Designing a minibinder against a DUF4242 domain-containing protein

The surface covered by the binder is mostly one polar helix, rich in acidic side chains and glutamines, along with the stretch leading into it and the end of a second helix. It belongs to a DUF4242 domain-containing protein from Halobacteria.

Target sequence: MTNYDVLREFEAGITTEQLEQAVESSGDAIDELRSEGVPMSYLGSQTFLKGDGSIGATMCRYDADSETTLREHSERAGLAVSDIFVVGPPHAGVAPKVSVAPKSA

Starting binder sequence: SEKARRLVGYMKRLLADMETAGPSEKRRLQGMFLNAARRLLKIFPGDEEARRLWEEAKGSREDWERFKAIAERLIERLERLVNQ

Predicted structure:
Amino acid sequence: MTNYDVLREFEAGITTEQLEQAVESSGDAIDELRSEGVPMSYLGSQTFLKGDGSIGATMCRYDADSETTLREHSERAGLAVSDIFVVGPPHAGVAPKVSVAPKSA
Amino acid sequence: SEKARRLVGYMKRLLADMETAGPSEKRRLQGMFLNAARRLLKIFPGDEEARRLWEEAKGSREDWERFKAIAERLIERLERLVNQ
Repeated sequence: MTNYDVLREFEAGITTEQLEQAVESSGDAIDELRSEGVPMSYLGSQTFLKGDGSIGATMCRYDADSETTLREHSERAGLAVSDIFVVGPPHAGVAPKVSVAPKSA
Repeated sequence: SEKARRLVGYMKRLLADMETAGPSEKRRLQGMFLNAARRLLKIFPGDEEARRLWEEAKGSREDWERFKAIAERLIERLERLVNQ
């Protein structure tokens, strides 16, 4: 099992509803692959926003046995693949230390 | 089910968006529509009419007027299944 990031670019942007449906489609495709004996796990996604606030890309993180499995998964889920990366070690860029006072504006 | 009802609503919104989309966006929205329908077919796996309509829609992507007509029938069939 290798840790991968899959970049998916959406030139026109996607809505939150489209993202939610994409996540469900991905989960369904993983369940199908697992039932066929192909190991794969979804670990999460980072979204990237366009200037208008729509989602212009996602970086989706998986554990999978190969890049071939990731491309098969994406095809079943109806999801674009812009690039695939093996996740390397993190560097010391942790989120800034913030005092979270959850005071809604 | 609530998931199935939401999926039918999503398919309707996708079809409406396709009406005014340019060619590349229309193709992307068709992909999302067909995938949403496929997820509903897994919820209702014994319905041969919905599966036939899905196959016909998938095969008609190059002909917008034909795709639209089949997609409307597919939504109608799936909505009946969801409401029963």

In this helical minibinder, Y10 and R13 on helix 1 meet the target around E17, Q18 and Q21. On helix 2, binder N35 contacts target S25 and A77, while binder R38, R39 and K42 face the target's acidic E24, D28 and E32. All structures here are models, and all binding effects are predicted from them, not measured. Each candidate mutates the baseline, meaning the best binder so far.

1. What is the expected affinity change for R28F? A decrease. Binder R28, on helix 2, only grazes target G13 and I14, and with phenylalanine there the model cannot place the binder reliably. Such faint original contacts do not explain the loss. The starting design remains the baseline.

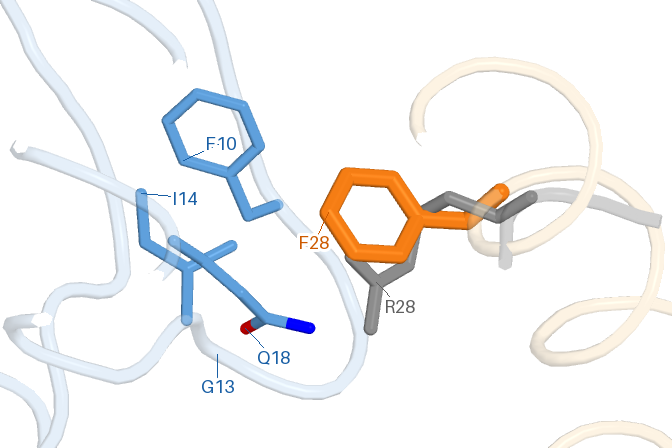
R28F is shown with the old side chain in gray, the new one in orange, and target F10, G13, I14 and Q18 in blue. Only one of the repeated predictions is pictured each time, with dashes for its possible hydrogen bonds; a bond that most other predictions lack is treated as absent in the text.

2. Is Y10E+L29A likely to strengthen binding? No, it is predicted to weaken it greatly. Binder Y10 lies against target E17, Q18 and Q21, while L29, on binder helix 2, brushes target Q18. The candidate has no dependable docking position. Trading a broad ring for a negative charge near an acidic helix may be costly, but the two mutations cannot be judged separately here.

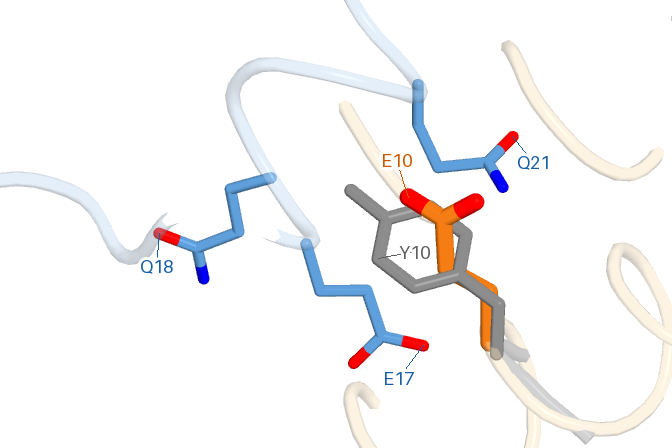
Y10E is overlaid on the earlier design's pose beside target E17, Q18 and Q21.

3. For binding, is R39S one to keep or toss? Toss it, as predicted binding worsens sharply. Binder R39, on helix 2, forms salt bridges with target E24 and D28 and hydrogen bonds with target Q21 and S25. Serine has neither the charge nor the reach of arginine, which probably explains why no convincing complex emerges.

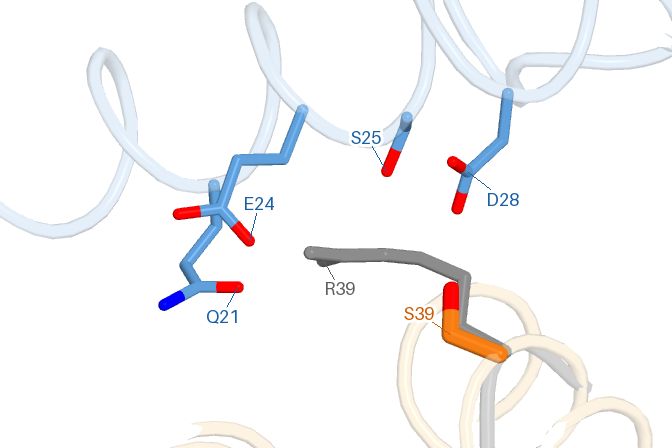
R39S is overlaid on the earlier pose beside target Q21, E24, S25 and D28.

4. The L7M candidate is a better binder than the baseline: agree or disagree? Disagree; it is predicted to bind far worse. Binder L7, on helix 1, makes only glancing contact with target Q21, yet methionine leaves the binder's placement uncertain. The contacts offer no explanation, though the branched leucine might help support the binder's own fold.

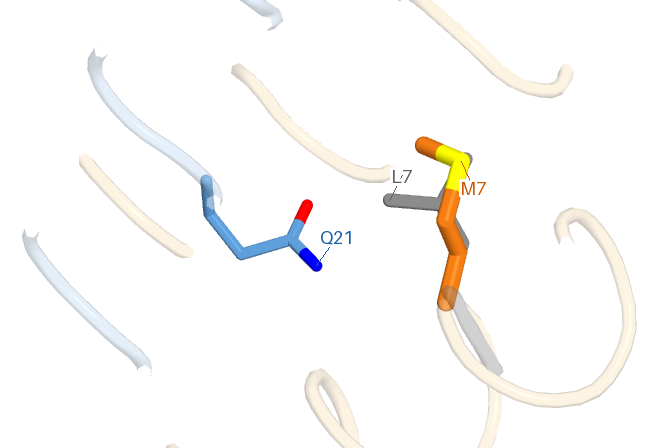
L7M is overlaid on the earlier pose near target Q21.

5. Is predicted binding better after K3Y, or not? It is much worse. Binder K3, early in helix 1, sits at the fringe of target E24 and D28, and the tyrosine candidate does not dock reliably. Losing a positive charge near these acids may matter, although the contacts are too slight to account for so large a drop.

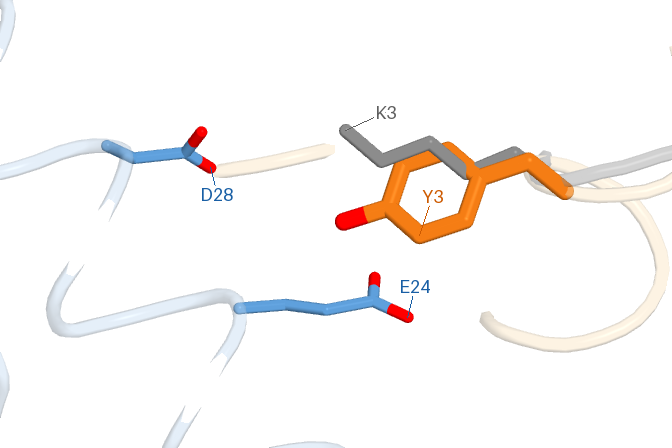
K3Y is overlaid on the earlier pose near target E24 and D28.

6. How is affinity expected to change with Y10L? It falls steeply. The binder's tyrosine rests on target E17, Q18 and Q21, whereas leucine yields no trustworthy arrangement. Hydrophobic character alone seems insufficient here, so the flat ring, its hydroxyl or both may be needed.

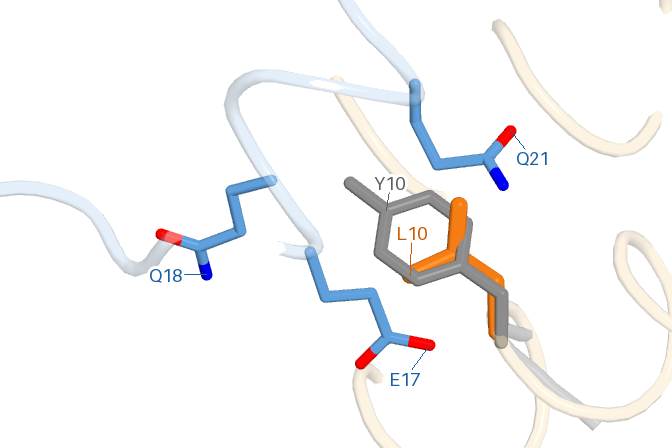
Y10L is overlaid on the earlier pose beside target E17, Q18 and Q21.

7. Is L14D likely to strengthen binding? Yes, that is the prediction. On binder helix 1, L14 only skims target Q18, while D14 hydrogen-bonds to target Q21, whose amide plausibly suits a carboxylate partner. Binder Y10 shifts from target E17 and Q18 to E24, gaining a hydrogen bond there. Binder R13 exchanges its salt bridge with target E17 for a hydrogen bond to that residue's backbone. L14D joins the baseline.

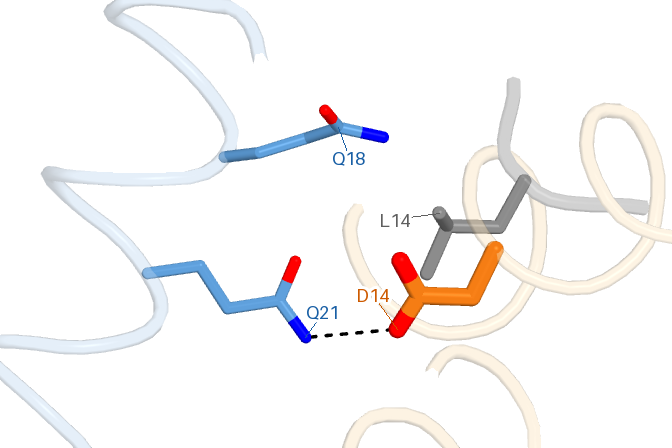
L14D is shown with target Q18 and Q21.

8. Should D14N be kept or tossed? Tossed, because modelled binding is far weaker. Binder D14 hydrogen-bonds to target Q21, but the asparagine candidate has no well-defined binding position. Since asparagine is similar in size and can also form hydrogen bonds, the charged carboxylate appears to be what gives aspartate its advantage.

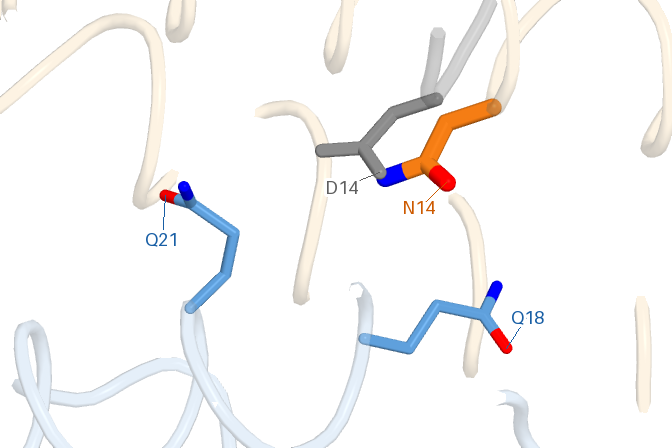
D14N is shown with target Q18 and Q21.

9. Would you agree that Y10N binds better than the baseline? No, it is predicted to bind much worse. Binder Y10 now lies across target Q21 and E24 and hydrogen-bonds to the latter. With asparagine the model finds no reliable fit, perhaps because a short polar side chain supplies neither the ring's surface nor its reach.

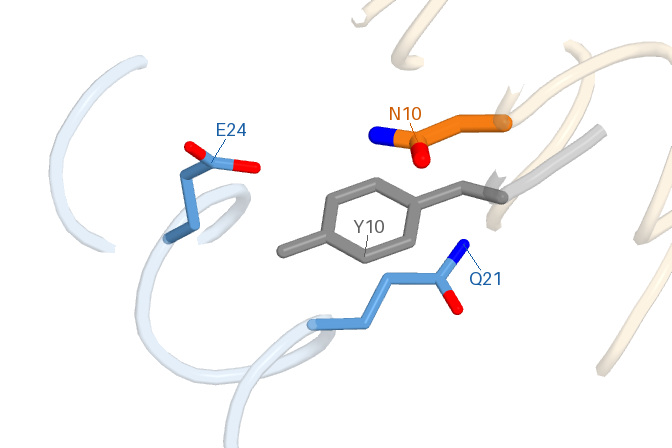
Y10N is shown with target Q21 and E24.

10. With D14 in the binder, is predicted binding better after R28F, or not? Better, yes. Binder R28 now rests on target F10, and phenylalanine extends that contact to target I14 and Q18, a largely hydrophobic patch that should suit a ring. Binder M32 and N35 also settle against target Q18 and S25, respectively. In exchange, binder R13 loses contacts with target E17, and binder R38 loses a hydrogen bond to the backbone of target R76 and sits near its like charge. The same mutation hurts in candidate 1, so its benefit depends on L14D, possibly through a shift in how the binder sits. The baseline becomes L14D+R28F.

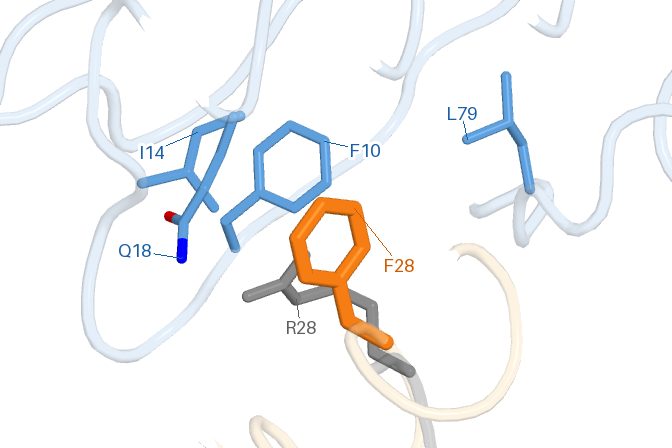
R28F is shown with target F10, I14, Q18 and L79.

11. What affinity change is expected for F28T+N35W? A large decrease. Binder F28 covers target F10, I14 and Q18, while N35, further along binder helix 2, touches target A77 and hydrogen-bonds to target S25 and the backbone of R76. The candidate cannot be placed with confidence. Threonine may cover too little or tryptophan may crowd a polar site, but neither mutation is tested alone.

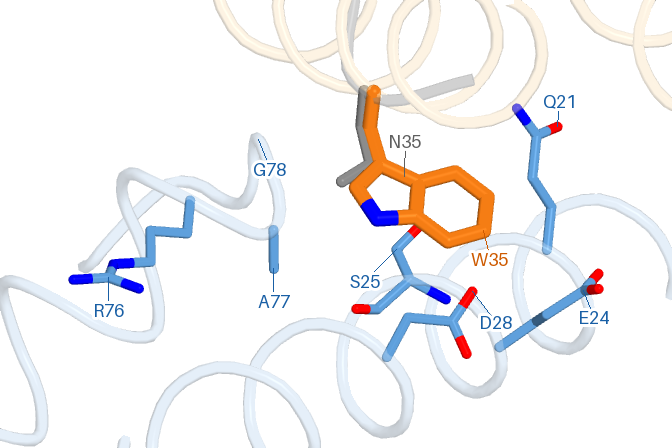
N35W is shown with target residues including S25, R76, A77 and G78.

12. Is R6K+K58N likely to strengthen binding? No, it is predicted to be about neutral. On binder helix 1, lysine preserves the salt bridge from position 6 to target E24. On helix 3, binder K58 scarcely reaches target E75, and asparagine makes no lasting contact. Binder M32 moves from target Q18 to L79, binder D17 loses its hydrogen bond to target Q18, and binder R39 lies less closely against target E24. Neither mutation is carried forward.

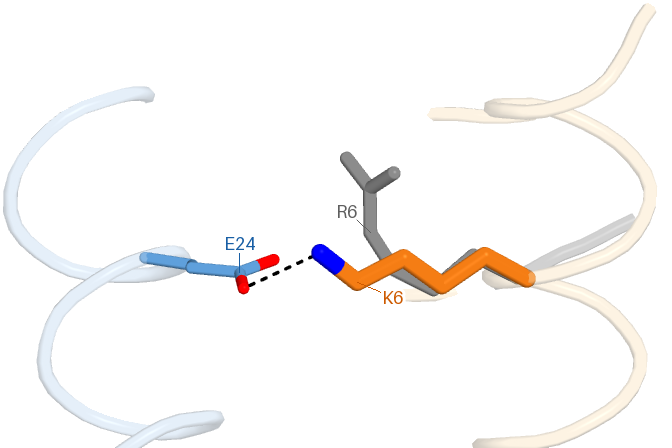
R6K is shown beside target E24.

13. Is R6K alone one to keep or toss? Either would do, as predicted binding is about the same. Binder K6 again pairs with target E24, suggesting that either positive side chain serves here. Binder R39 loses its packing and salt bridge with that same glutamate at no evident net cost. The baseline retains R6.

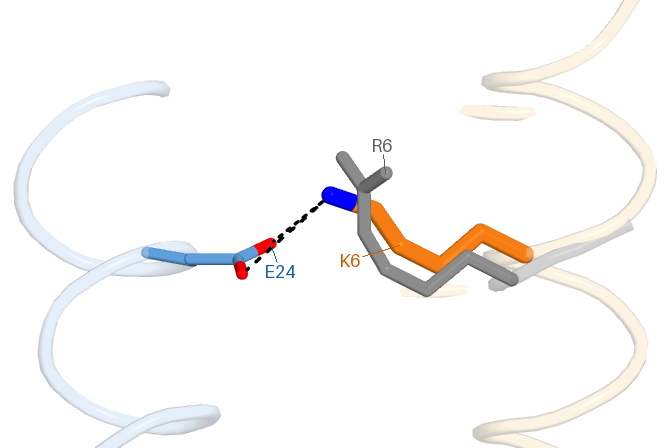
R6K is shown with target E24.

14. Y10E alone binds better than the baseline: agree or disagree? Disagree; its computed binding is far worse. The mutation removes the binder ring that lies on target Q21 and E24, and no credible complex results. Glutamate probably compounds the loss by putting a negative charge where tyrosine hydrogen-bonds to the target's acidic E24.

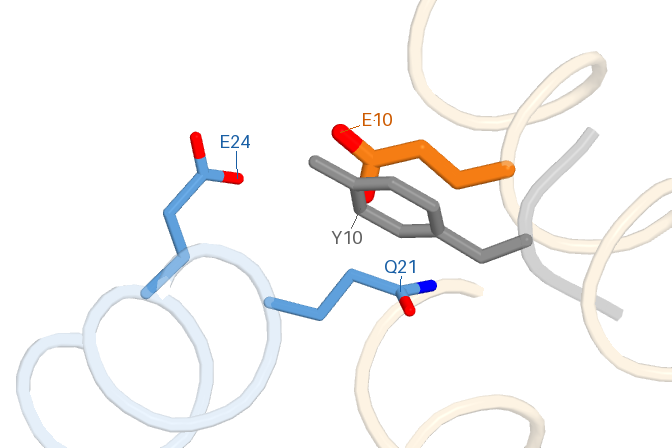
Y10E is shown with target Q21 and E24.

15. Is modelled binding better after E25V+L29N, or not? Yes, it is better. On binder helix 2, E25 rests on target A12, whereas valine only brushes target A12, G13 and Q18. Binder N29 turns leucine's faint contact with target Q18 into a hydrogen bond, while binder D17 loses its own bond to that glutamine. Binder S24 gains a hydrogen bond to the backbone of target A12, binder R13 regains its salt bridge with target E17, and binder M32 moves from target Q18 to L79. Better polar pairing may explain the gain, but neither mutation can be credited alone. Both join the baseline.

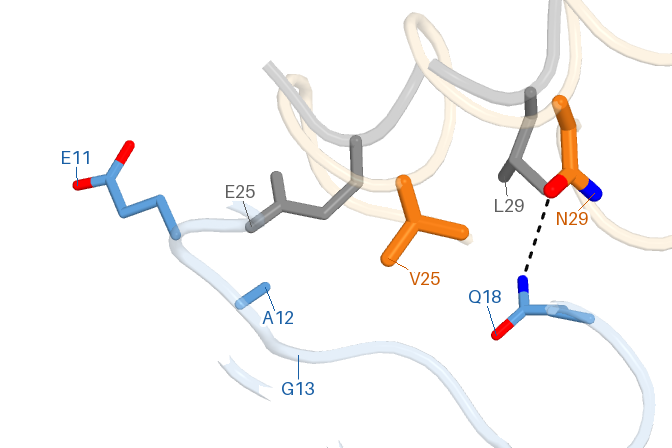
E25V+L29N is shown with target E11, A12, G13 and Q18.

16. What is the expected affinity change for Y10R+M32R? A steep decline. Binder Y10 covers target Q21 and E24, and M32, on binder helix 2, nestles against target Q21, A22 and L79. With two arginines, the model settles on no clear placement. Added positive charge apparently cannot replace this packing even on an acidic target, though each mutation's share of the loss is unknown.

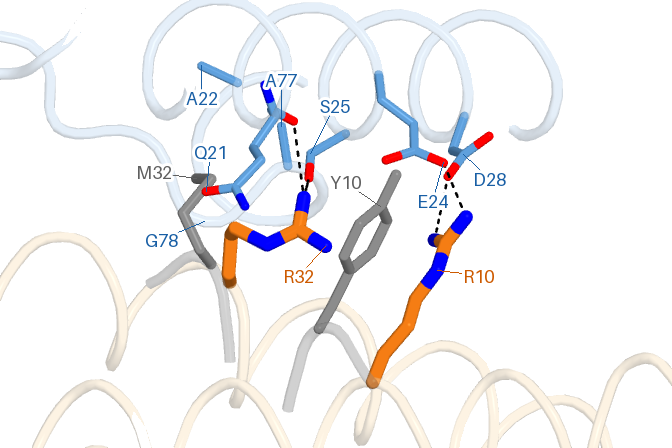
Y10R+M32R is shown with target residues including Q21, A22, E24 and S25.

17. Is M32N likely to strengthen binding? No, it is predicted to weaken it severely. Binder N32 still touches target Q21, hydrogen-bonds to it through its own backbone, and bonds to the backbone of target Q18, but methionine's contacts with target A22 and L79 are gone. Binder D17 replaces N29 in bonding to target Q18, binder S24 switches from the backbone of target A12 to that of E11, and binder V25 settles onto target A12. The new hydrogen bonds seem a poor exchange for nonpolar packing, and M32 stays.

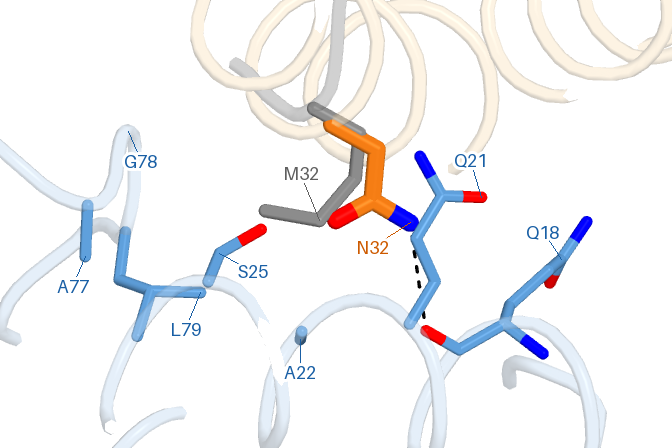
M32N is shown with target residues including Q18, Q21, A22 and L79.

18. For binding, should M32K be kept or tossed? Tossed, since predicted binding is far poorer. Binder M32 fits against target Q21, A22 and L79, while lysine gives no dependable complex. Lysine is also long and flexible, so its charged tip is the likely problem beside the target's nonpolar A22 and L79.

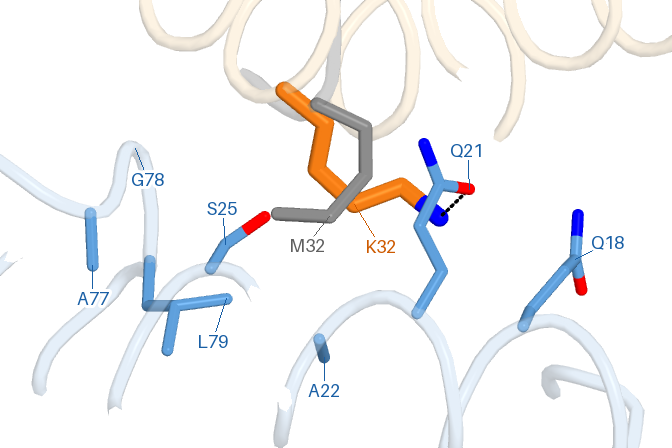
M32K is shown with target residues including Q18, Q21, A22 and L79.

The best design overall is candidate 15, which carries L14D+E25V+R28F+L29N. It has a confidently modelled interface and is predicted to bind far better than the starting design.

Final binder sequence: SEKARRLVGYMKRDLADMETAGPSVKRFNQGMFLNAARRLLKIFPGDEEARRLWEEAKGSREDWERFKAIAERLIERLERLVNQ

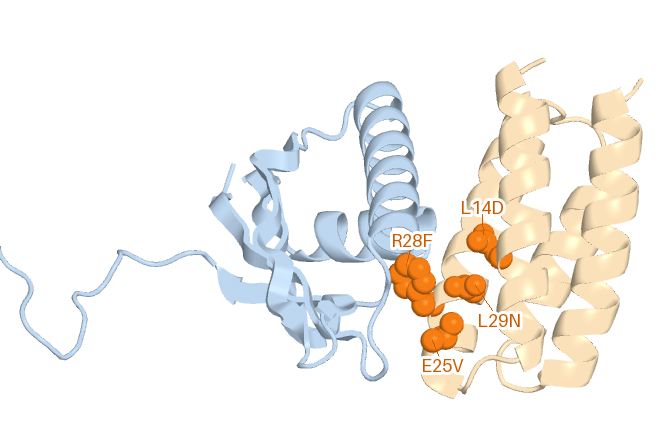
The whole final complex is shown with the target in pale blue, the binder in pale orange, and the side chains that differ from the start as orange spheres.

Against this target, the predictions favor a few closely packed side chains surrounded by well-matched polar ones. On binder helix 1, they favor tyrosine at position 10, lying on target Q21 and E24, and aspartate at 14, bonded to target Q21. On helix 2, they favor a nonpolar methionine at 32 against target A22 and L79 and, once D14 is present, phenylalanine at 28 against target F10 and I14. Binder V25 and N29 are favored as a pair, with the asparagine bonded to target Q18.

Further along helix 2, the models favor a long, positive side chain at binder position 39, facing target E24 and D28. Binder N35 bonds to target S25, and binder R13, R38 and K42 add salt bridges along the acidic helix, though none of these four is tested alone. The predictions argue against replacing the ring at binder position 10, putting polar or charged groups at 32, or removing the charge at 14 or 39. They also favor leaving binder K3 and L7 in place, however lightly those residues touch the target.